# Designing a nanobody against an Armillaria protein

Target, a fungal N-terminal domain-containing protein from Armillaria (possibly one domain of it): MAEVLGIVSSITALIQNTVTVVNYLKDVKNAPKECDELRRELEHLKICLTALKDTTQLSTPDDPWLATLQQLQDRFNELLELLDGLRTRLKAGSSRLKRMLRKIEWTMTRESVKDDLSRIERFKTLILIAVQHDHVALTLAIGGGMHDGPMDEDGEEPRVECTQQ

Starting nanobody: QVQLQESGGGLVQPGGSLRLSCAASGRTSNAFAMSWFRQAPGKEREFVAVAYLRTRKTFYADSVQGRFTVSRDDAKNTVYLQMNSLKPEDTAVYYCAIKLYDSSGEYKEYWGQGTQVTVSA

Predicted starting complex, target first:
């Protein structure tokens, strides 16, 4: 029961931190393409997290799905780390005055952004599976069906980018 | 509702070492990170290092990578910053911070009072 309350608080914290980062990204002066791309992906992440939070508010305390959802706690801690790191880098890139004037300067490398986008896409996939209450798919995705470890994440990890044609 | 107390600062020669401590007390159960920042005279406060409490990962500013190490003593609610190969540009007041989300999900950040580190001949 206490862990169920911890998972809802974790989702709420992720939503708030995502909103904070999106707001910083909106204040970037002369935002390059990768800044806009990161902002859009984080806005999608916020929508996914909000949907997930809504589903937890409809569950009873003894719902087995909440126990399955708690398996995401380690992934949620990793996502919080990613969001905190983004917030810190965006603050470090601009003076306090420039942040107050909404004139944040972009300092992130294209490679760093691509890594963050890849990680965000993996989290969105896990969250969307959880929103659908697909217990089997979620368990498989956590257990290693989606490269769930930090092994070679900076390598040629598959992108969840649709290149249809 | 969280109190932080830094210790271990002092005067040291270039190339020397110091170990800073940051002891946390109060309601720390929702904490996700403990961080070190520093502020040199006339400069803005800058990130030094972070220990993420649940993932057990650490990250460092480029300027200190390879020289500084963060470690933890969970029984004492204490985070350490081992500073090796100190340079005059490391001279600053070093601050510890703890980051958490309260029960409503609101971000909270608490800071210590700082400890002076001076690296000079």
């Amino acid at each position: 029961m206490a862990e169920v309350l911890g998972i809802v608080s974790s989702i709420t914290a992720l939503i708030q931190n995502t909103v904070t980062v999106v707001n910083y990204l909106k204040d970037v002066k002369n935002a390059p393409k990768e800044c806009d791309e990161l902002r859009r992906e984080l806005e999608h992440l916020k929508i996914c997290l909000t949907a997930l939070k809504d589903t937890t508010q409809l569950s009873t305390p003894d719902d087995p799905w909440l126990a399955t959802l708690q398996q995401l706690q380690d992934r949620f801690n990793e996502l919080l780390e990613l969001l905190d790191g983004l917030r810190t880098r965006l603050k470090a890139g601009s003076s306090r005055l420039k942040r107050m004037l909404r004139k944040i300067e972009w300092t992130m490398t294209r490679e760093s952004v691509k890594d963050d986008l890849s990680r965000i896409e993996r989290f969105k996939t896990l969250i969307l599976i959880a929103v659908q209450h697909d217990h089997v798919a979620l368990t498989l995705a956590i257990g290693g069906g989606m490269h769930d470890g930090p092994m070679d994440e900076d390598g040629e990890e598959p992108r969840v980018e649709c290149t249809q044609q | 509702q969280v109190q932080l107390q830094e210790s271990g600062g002092g005067l040291v020669q270039p190339g020397g070492s110091l170990r800073l401590s940051c002891a946390a007390s109060g309601r720390t159960s929702n904490a996700f990170a403990m961080s070190w920042f520093r502020q040199a005279p006339g400069k803005e406060r800058e990130f030094v290092a972070v220990a993420y409490l649940r993932t057990r990962k650490t990250f460092y500013a480029d300027s200190v990578q390879g020289r500084f190490t963060v470690s933890r003593d969970d029984a004492k609610n204490t985070v350490y910053l081992q500073m090796n190969s100190l340079k005059p540009e490391d001279t600053a007041v070093y601050y510890c911070a703890i980051k958490l989300y309260d029960s409503s999900g609101e971000y909270k950040e608490y800071w210590g009072q700082g400890t002076q580190v001076t690296v000079s001949a």

The site is mostly helical. The target's N77, L80, E81, D84, R87 and T88 face the binder's three CDR loops and part of its framework, while CDR3 also reaches the target's A13, Q16 and N17. Numbering is sequential along each chain. All structures and binding changes here are computed, and none is measured in a lab. Each variant is compared with the baseline, the best design up to that point, and all mutations are in the binder.

1. Problem: If the R54K/K99T/Y101F variant were made, would it be predicted to lose grip on the target? Solution: Yes, its modelled grip loosens greatly. In CDR2, K54 rests on the target's N77 as R54 does. In CDR3, T99 gives up the salt bridge to the target's D84, and F101 keeps its packing but lacks the hydroxyl that bonds to the target's N17. The pose shifts, and no single mutation can be blamed.

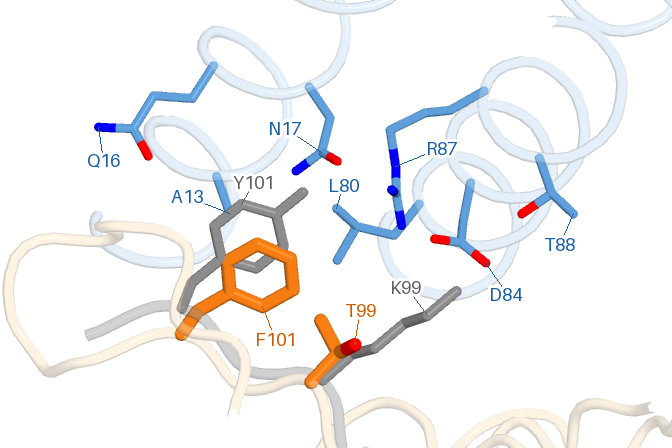
Y101F and K99T near the target's N17, L80 and D84, with old side chains gray, new ones orange and target residues blue. Only one of the repeated predictions is pictured each time, with dashes for its possible hydrogen bonds; the discussion ignores those that don't recur across predictions.

2. Problem: Suppose the baseline acquires Y52P/Y101F: which way does predicted binding move? Solution: Sharply downward, with no reliable pose. In the baseline, Y52 of CDR2 lies against the target's E81 and D84 and hydrogen-bonds to D84. Proline cannot supply that bond and may distort the loop, though Y101F could also contribute.

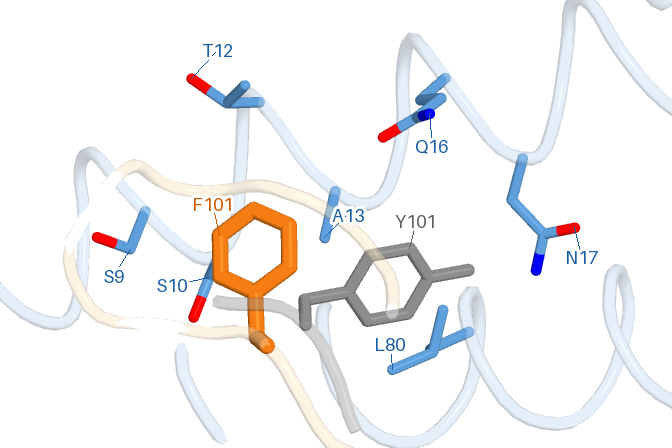
Y101F, laid onto the earlier pose, near the target's A13, N17 and L80.

3. Problem: Can I order Y52I without expecting to lose binding? Solution: No, predicted binding drops steeply, and the binder cannot be placed with confidence. This isolates position 52. Isoleucine is hydrophobic but short and branched, so the acidic patch at the target's E81 and D84 seems to need tyrosine's flat ring, its hydroxyl or both.

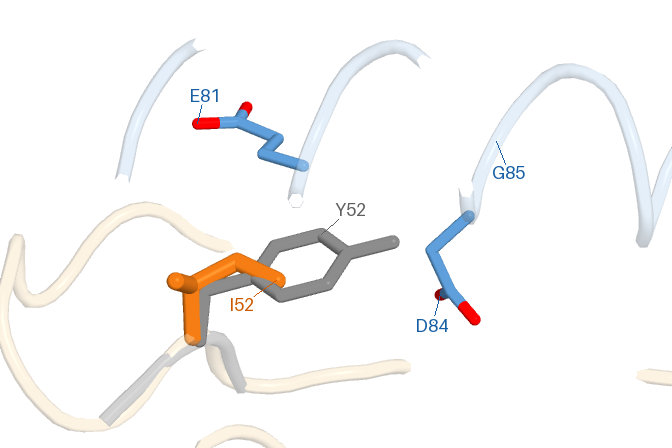
Y52I, laid onto the earlier pose, beside the target's E81, D84 and G85.

4. Problem: Would F32Y/R54A/E109W be predicted to loosen the grip? Solution: Yes, severely, and no trustworthy complex emerges. In the baseline, F32 of CDR1 covers the target's L80 and D84, R54 leans on N77, and E109 of CDR3 only grazes R87. Without a dependable pose, the contacts cannot show which change matters.

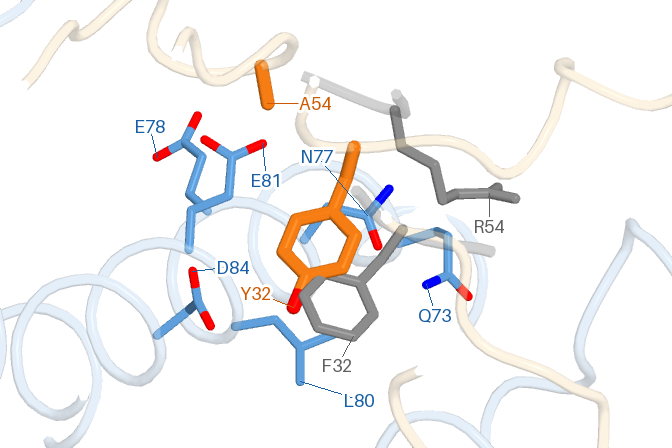
F32Y and R54A near the target's N77, L80 and D84.

5. Problem: If the baseline takes on F32Y/R54S/S104G, where does predicted binding go? Solution: Far downward. Y32 keeps contact with the target's D84 but loses L80. S54 stays on N77 and gains a backbone hydrogen bond to E81, while G104 remains peripheral in CDR3. The pose shifts. Losing the hydrophobic contact with L80 is a plausible cause, but it is not isolated.

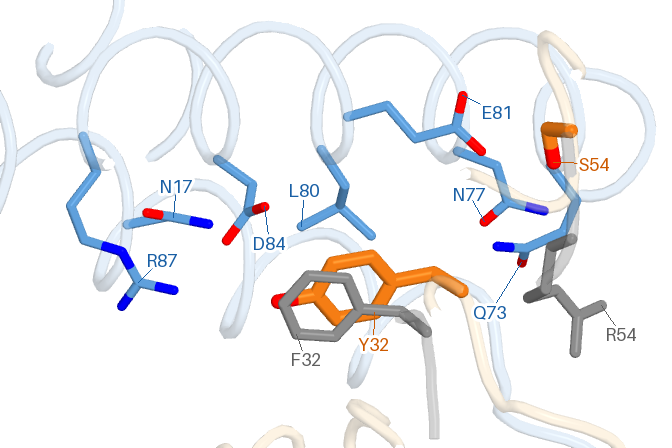
F32Y and R54S near the target's N77, L80, E81 and D84.

6. Problem: Can I order S103Y and expect to keep binding? Solution: No, predicted binding drops. S103 of CDR3 just brushes the target's S9, whereas Y103 packs on the target's L5. The added contact does not explain the loss, though a bulky ring may suit this loop poorly.

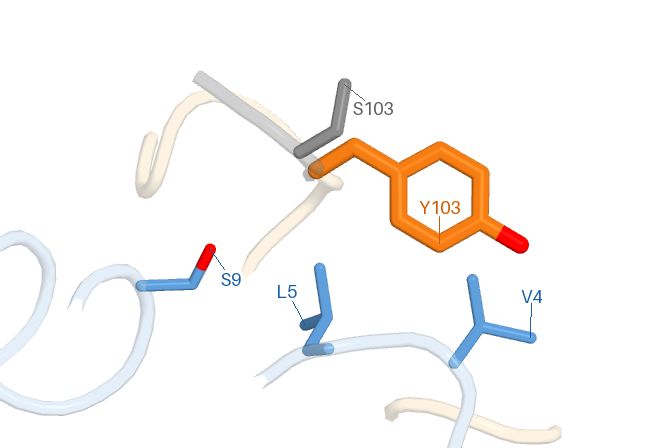
S103Y beside the target's V4, L5 and S9.

7. Problem: If the E106N variant were made, would its modelled grip weaken? Solution: No, it stays about the same. E106 of CDR3 bonds to the target's Q16 through its backbone, and N106 also hydrogen-bonds to Q16. The negative charge appears dispensable. The baseline is unchanged.

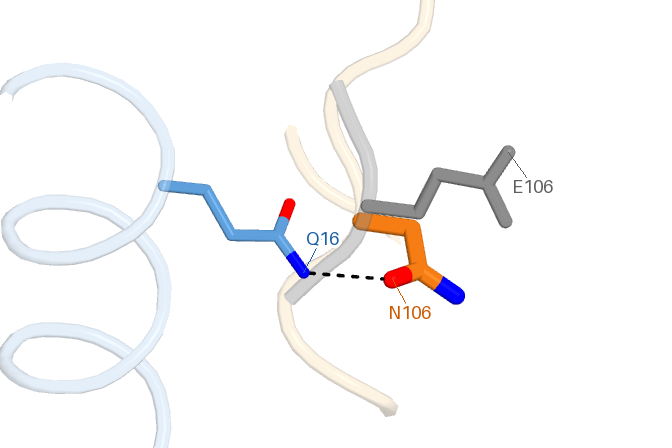
E106N beside the target's Q16.

8. Problem: Suppose the baseline acquires Y101T: which way does predicted binding move? Solution: Upward. Y101 packs on the target's A13, N17 and L80 and bonds to N17, whereas T101 touches only A13. The binder's framework E44 also leaves the target's S95. These losses do not explain the gain, but a smaller side chain may let CDR3 settle more comfortably. Y101T joins the baseline.

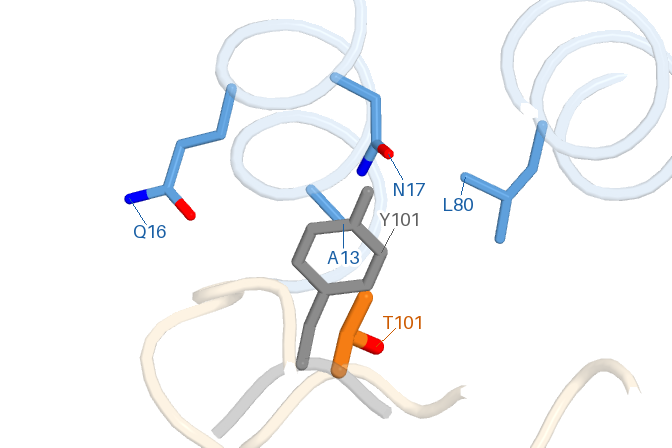
Y101T near the target's A13, Q16, N17 and L80.

9. Problem: Can I order Y52K/F59E/T101I without expecting weaker binding? Solution: No, predicted binding falls heavily, with no credible pose. Lysine might seem to suit the target's E81 and D84, but it removes the Y52 ring. F59E puts an acid where CDR2 packs on E81, inviting repulsion, and T101I adds bulk by A13. Their effects cannot be separated.

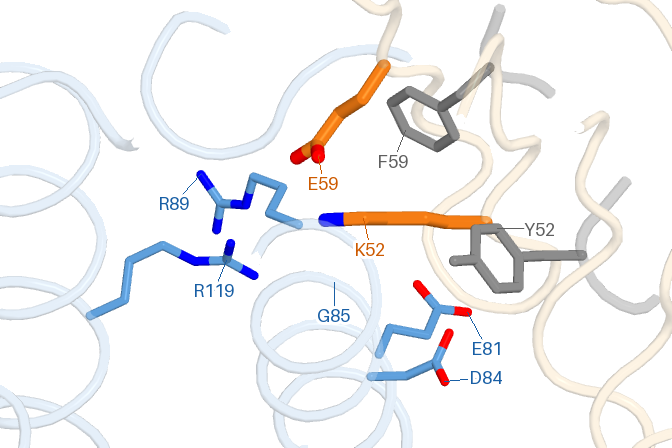
Y52K and F59E near the target's E81, D84, G85 and R89.

10. Problem: Would F32I/K99S/S103G be predicted to lose grip? Solution: Yes, by a wide margin, and its placement is uncertain. The mutations remove the F32 ring from the target's L80 and D84, along with K99's salt bridge to D84 and hydrogen bond to T88. Glycine may also loosen the backbone at 103, which bonds to the target's S9 in this baseline. Any of these could contribute.

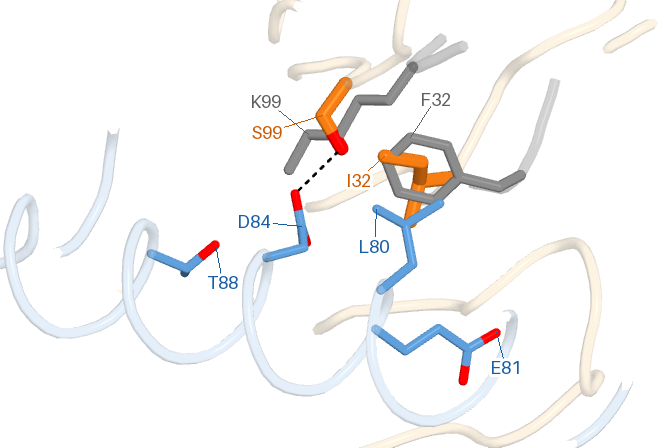
F32I and K99S near the target's L80, D84 and T88.

11. Problem: If the baseline takes on S103D/S104R/G105A, where does predicted binding go? Solution: Probably nowhere; it stays about flat. D103 loses the backbone bond to the target's S9, R104 only skims T12, and A105 packs on S9 and T12, which glycine merely brushes. This part of CDR3 seems tolerant, or the effects cancel. The baseline stands.

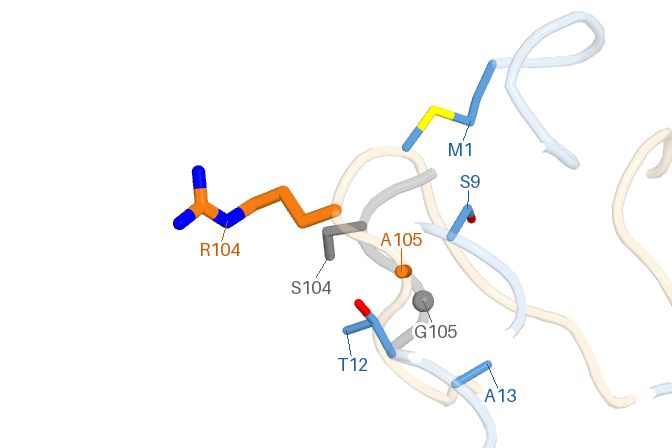
G105A and S104R near the target's S9, T12 and A13.

12. Problem: Can I order L53F/R54S and expect to keep binding? Solution: Yes, predicted binding improves. L53 has no lasting contact, and R54 packs on and bonds to the target's N77. In the shifted pose, F53 and S54 both bond to the target's E81 through their backbones, and S54 adds a side-chain bond while still touching N77. The binder's F32 gains E81, and Y52 bonds to the backbone of D84, although F59 leaves E81. CDR2 seems to cradle the carboxylate better. R54S also appears in variant 5, so it guarantees nothing alone. Both mutations are carried forward.

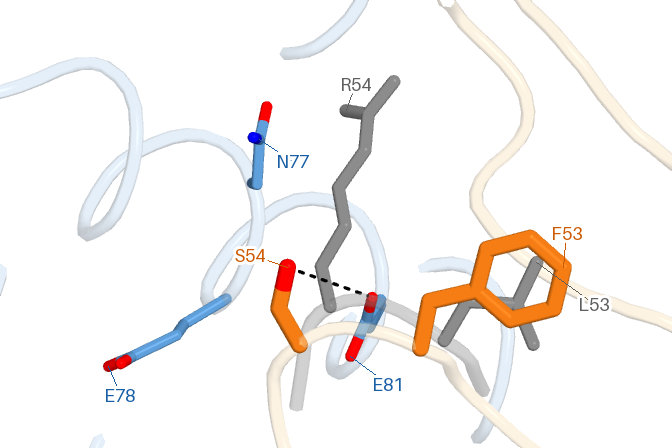
R54S and L53F near the target's N77, E78 and E81, with the old binder laid onto the new pose.

13. Problem: If the F32N/Y52H variant were made, would its modelled grip weaken? Solution: Yes, greatly. F32 spans the target's L80, E81 and D84, while N32 reaches only L80. H52 retains packing on E81 and D84 and a bond to D84, but loses G85 and tyrosine's bonds to the target backbone. The binder's Y107 also loses its bond to N17. The smaller pair probably covers the helix too sparsely.

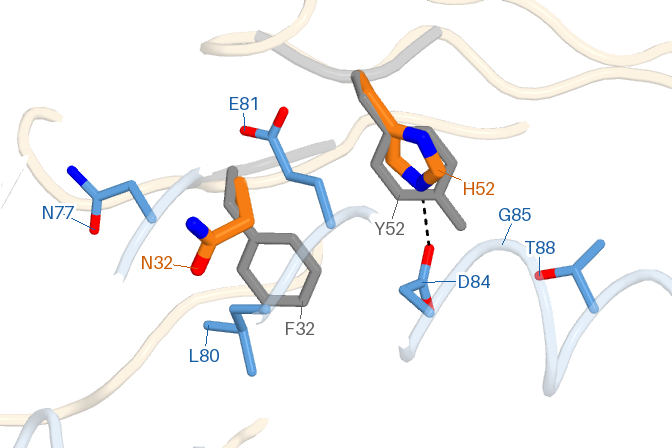
Y52H and F32N near the target's L80, E81, D84 and G85.

14. Problem: Suppose the baseline acquires F32K: which way does predicted binding move? Solution: Steeply downward, with no dependable pose. This isolates position 32. Despite the nearby acids, a flexible charged chain apparently cannot replace a ring lying across the target's L80, E81 and D84.

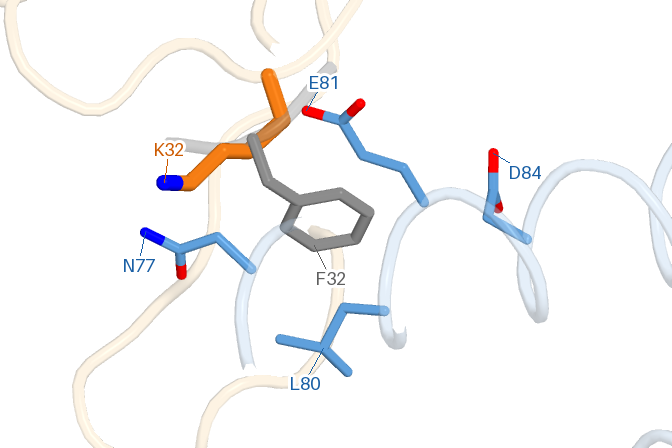
F32K near the target's L80, E81 and D84.

15. Problem: Can I order M34V/K99A/Y107R without expecting to lose binding? Solution: Yes, predicted binding improves. Position 34 in CDR1 has no steady target contact before or after. A99 gives up the salt bridge to the target's D84 and the bond to T88. R107 in CDR3 forms its own salt bridge to D84, shedding tyrosine's contacts with N17 and L80, and packs on R87 despite their like charges. The binder's Y52 now bonds to T88, and T101 reaches L5. Handing over the salt bridge may explain why losing K99 is tolerated here, though no mutation is isolated. All three join the baseline.

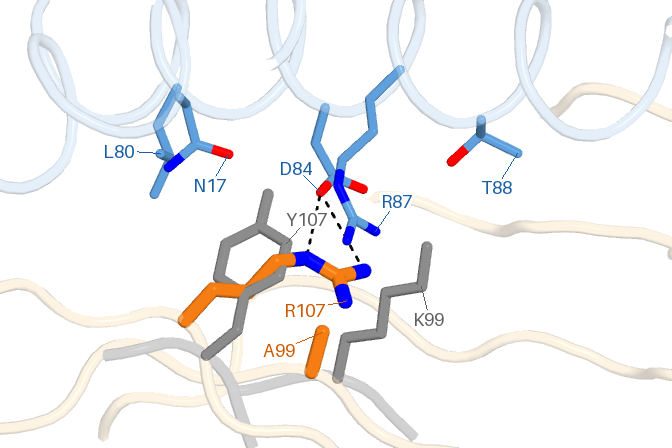
Y107R and K99A near the target's D84, R87 and T88.

16. Problem: Would R27L/Y52V/R56Y be predicted to loosen the grip? Solution: Yes, drastically, leaving no reliable pose. R27 of CDR1 and R56 of CDR2 only graze the target's E3 and E81, respectively. Y52 bonds to the target's D84, G85 and T88, which valine's side chain cannot do. Given the Y52I result, this is the likeliest cause.

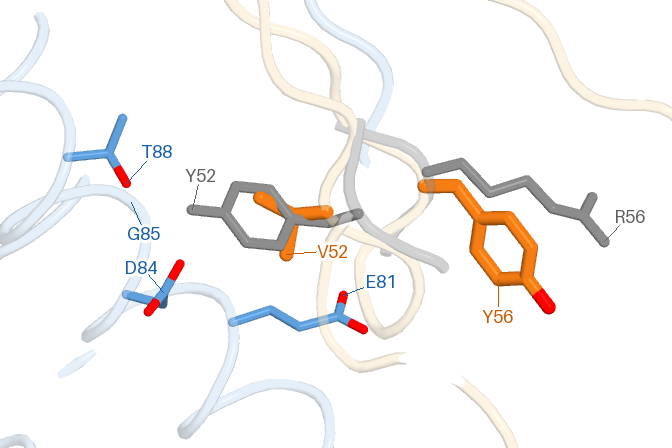
Y52V and R56Y, laid onto the earlier pose, near the target's E81, D84, G85 and T88.

The best design is variant 15, carrying M34V/L53F/R54S/K99A/Y101T/Y107R. Its predicted binding is far better than the start's, and its interface is modelled with confidence.

Final nanobody: QVQLQESGGGLVQPGGSLRLSCAASGRTSNAFAVSWFRQAPGKEREFVAVAYFSTRKTFYADSVQGRFTVSRDDAKNTVYLQMNSLKPEDTAVYYCAIALTDSSGERKEYWGQGTQVTVSA

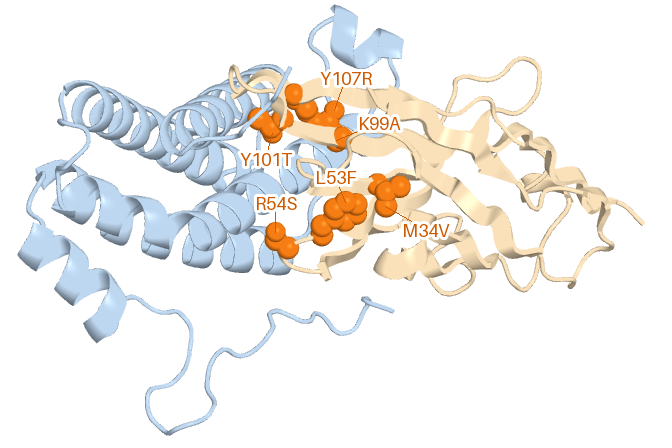
The final complex, with the target pale blue, the binder pale orange and side chains that differ from the start as orange spheres.

The predictions favor a binder centered on the target's helix from L80 to T88. They favor phenylalanine at binder position 32, across L80, E81 and D84, and tyrosine at 52, combining packing with hydrogen bonds to D84, G85 and T88. Every variant replacing either ring fares much worse, even those offering the acids a lysine.

The target's E81 is best served by backbone and small hydroxyl donors from the binder's F53, S54 and T55. D84 appears to want a positive partner, supplied by R107 or earlier by K99. In CDR3, threonine is favored over tyrosine at 101, while 104 to 106 appear more tolerant. The predictions argue against a bulky ring at 103, against leaving D84 without a salt bridge, and against assuming that more contacts mean a better design.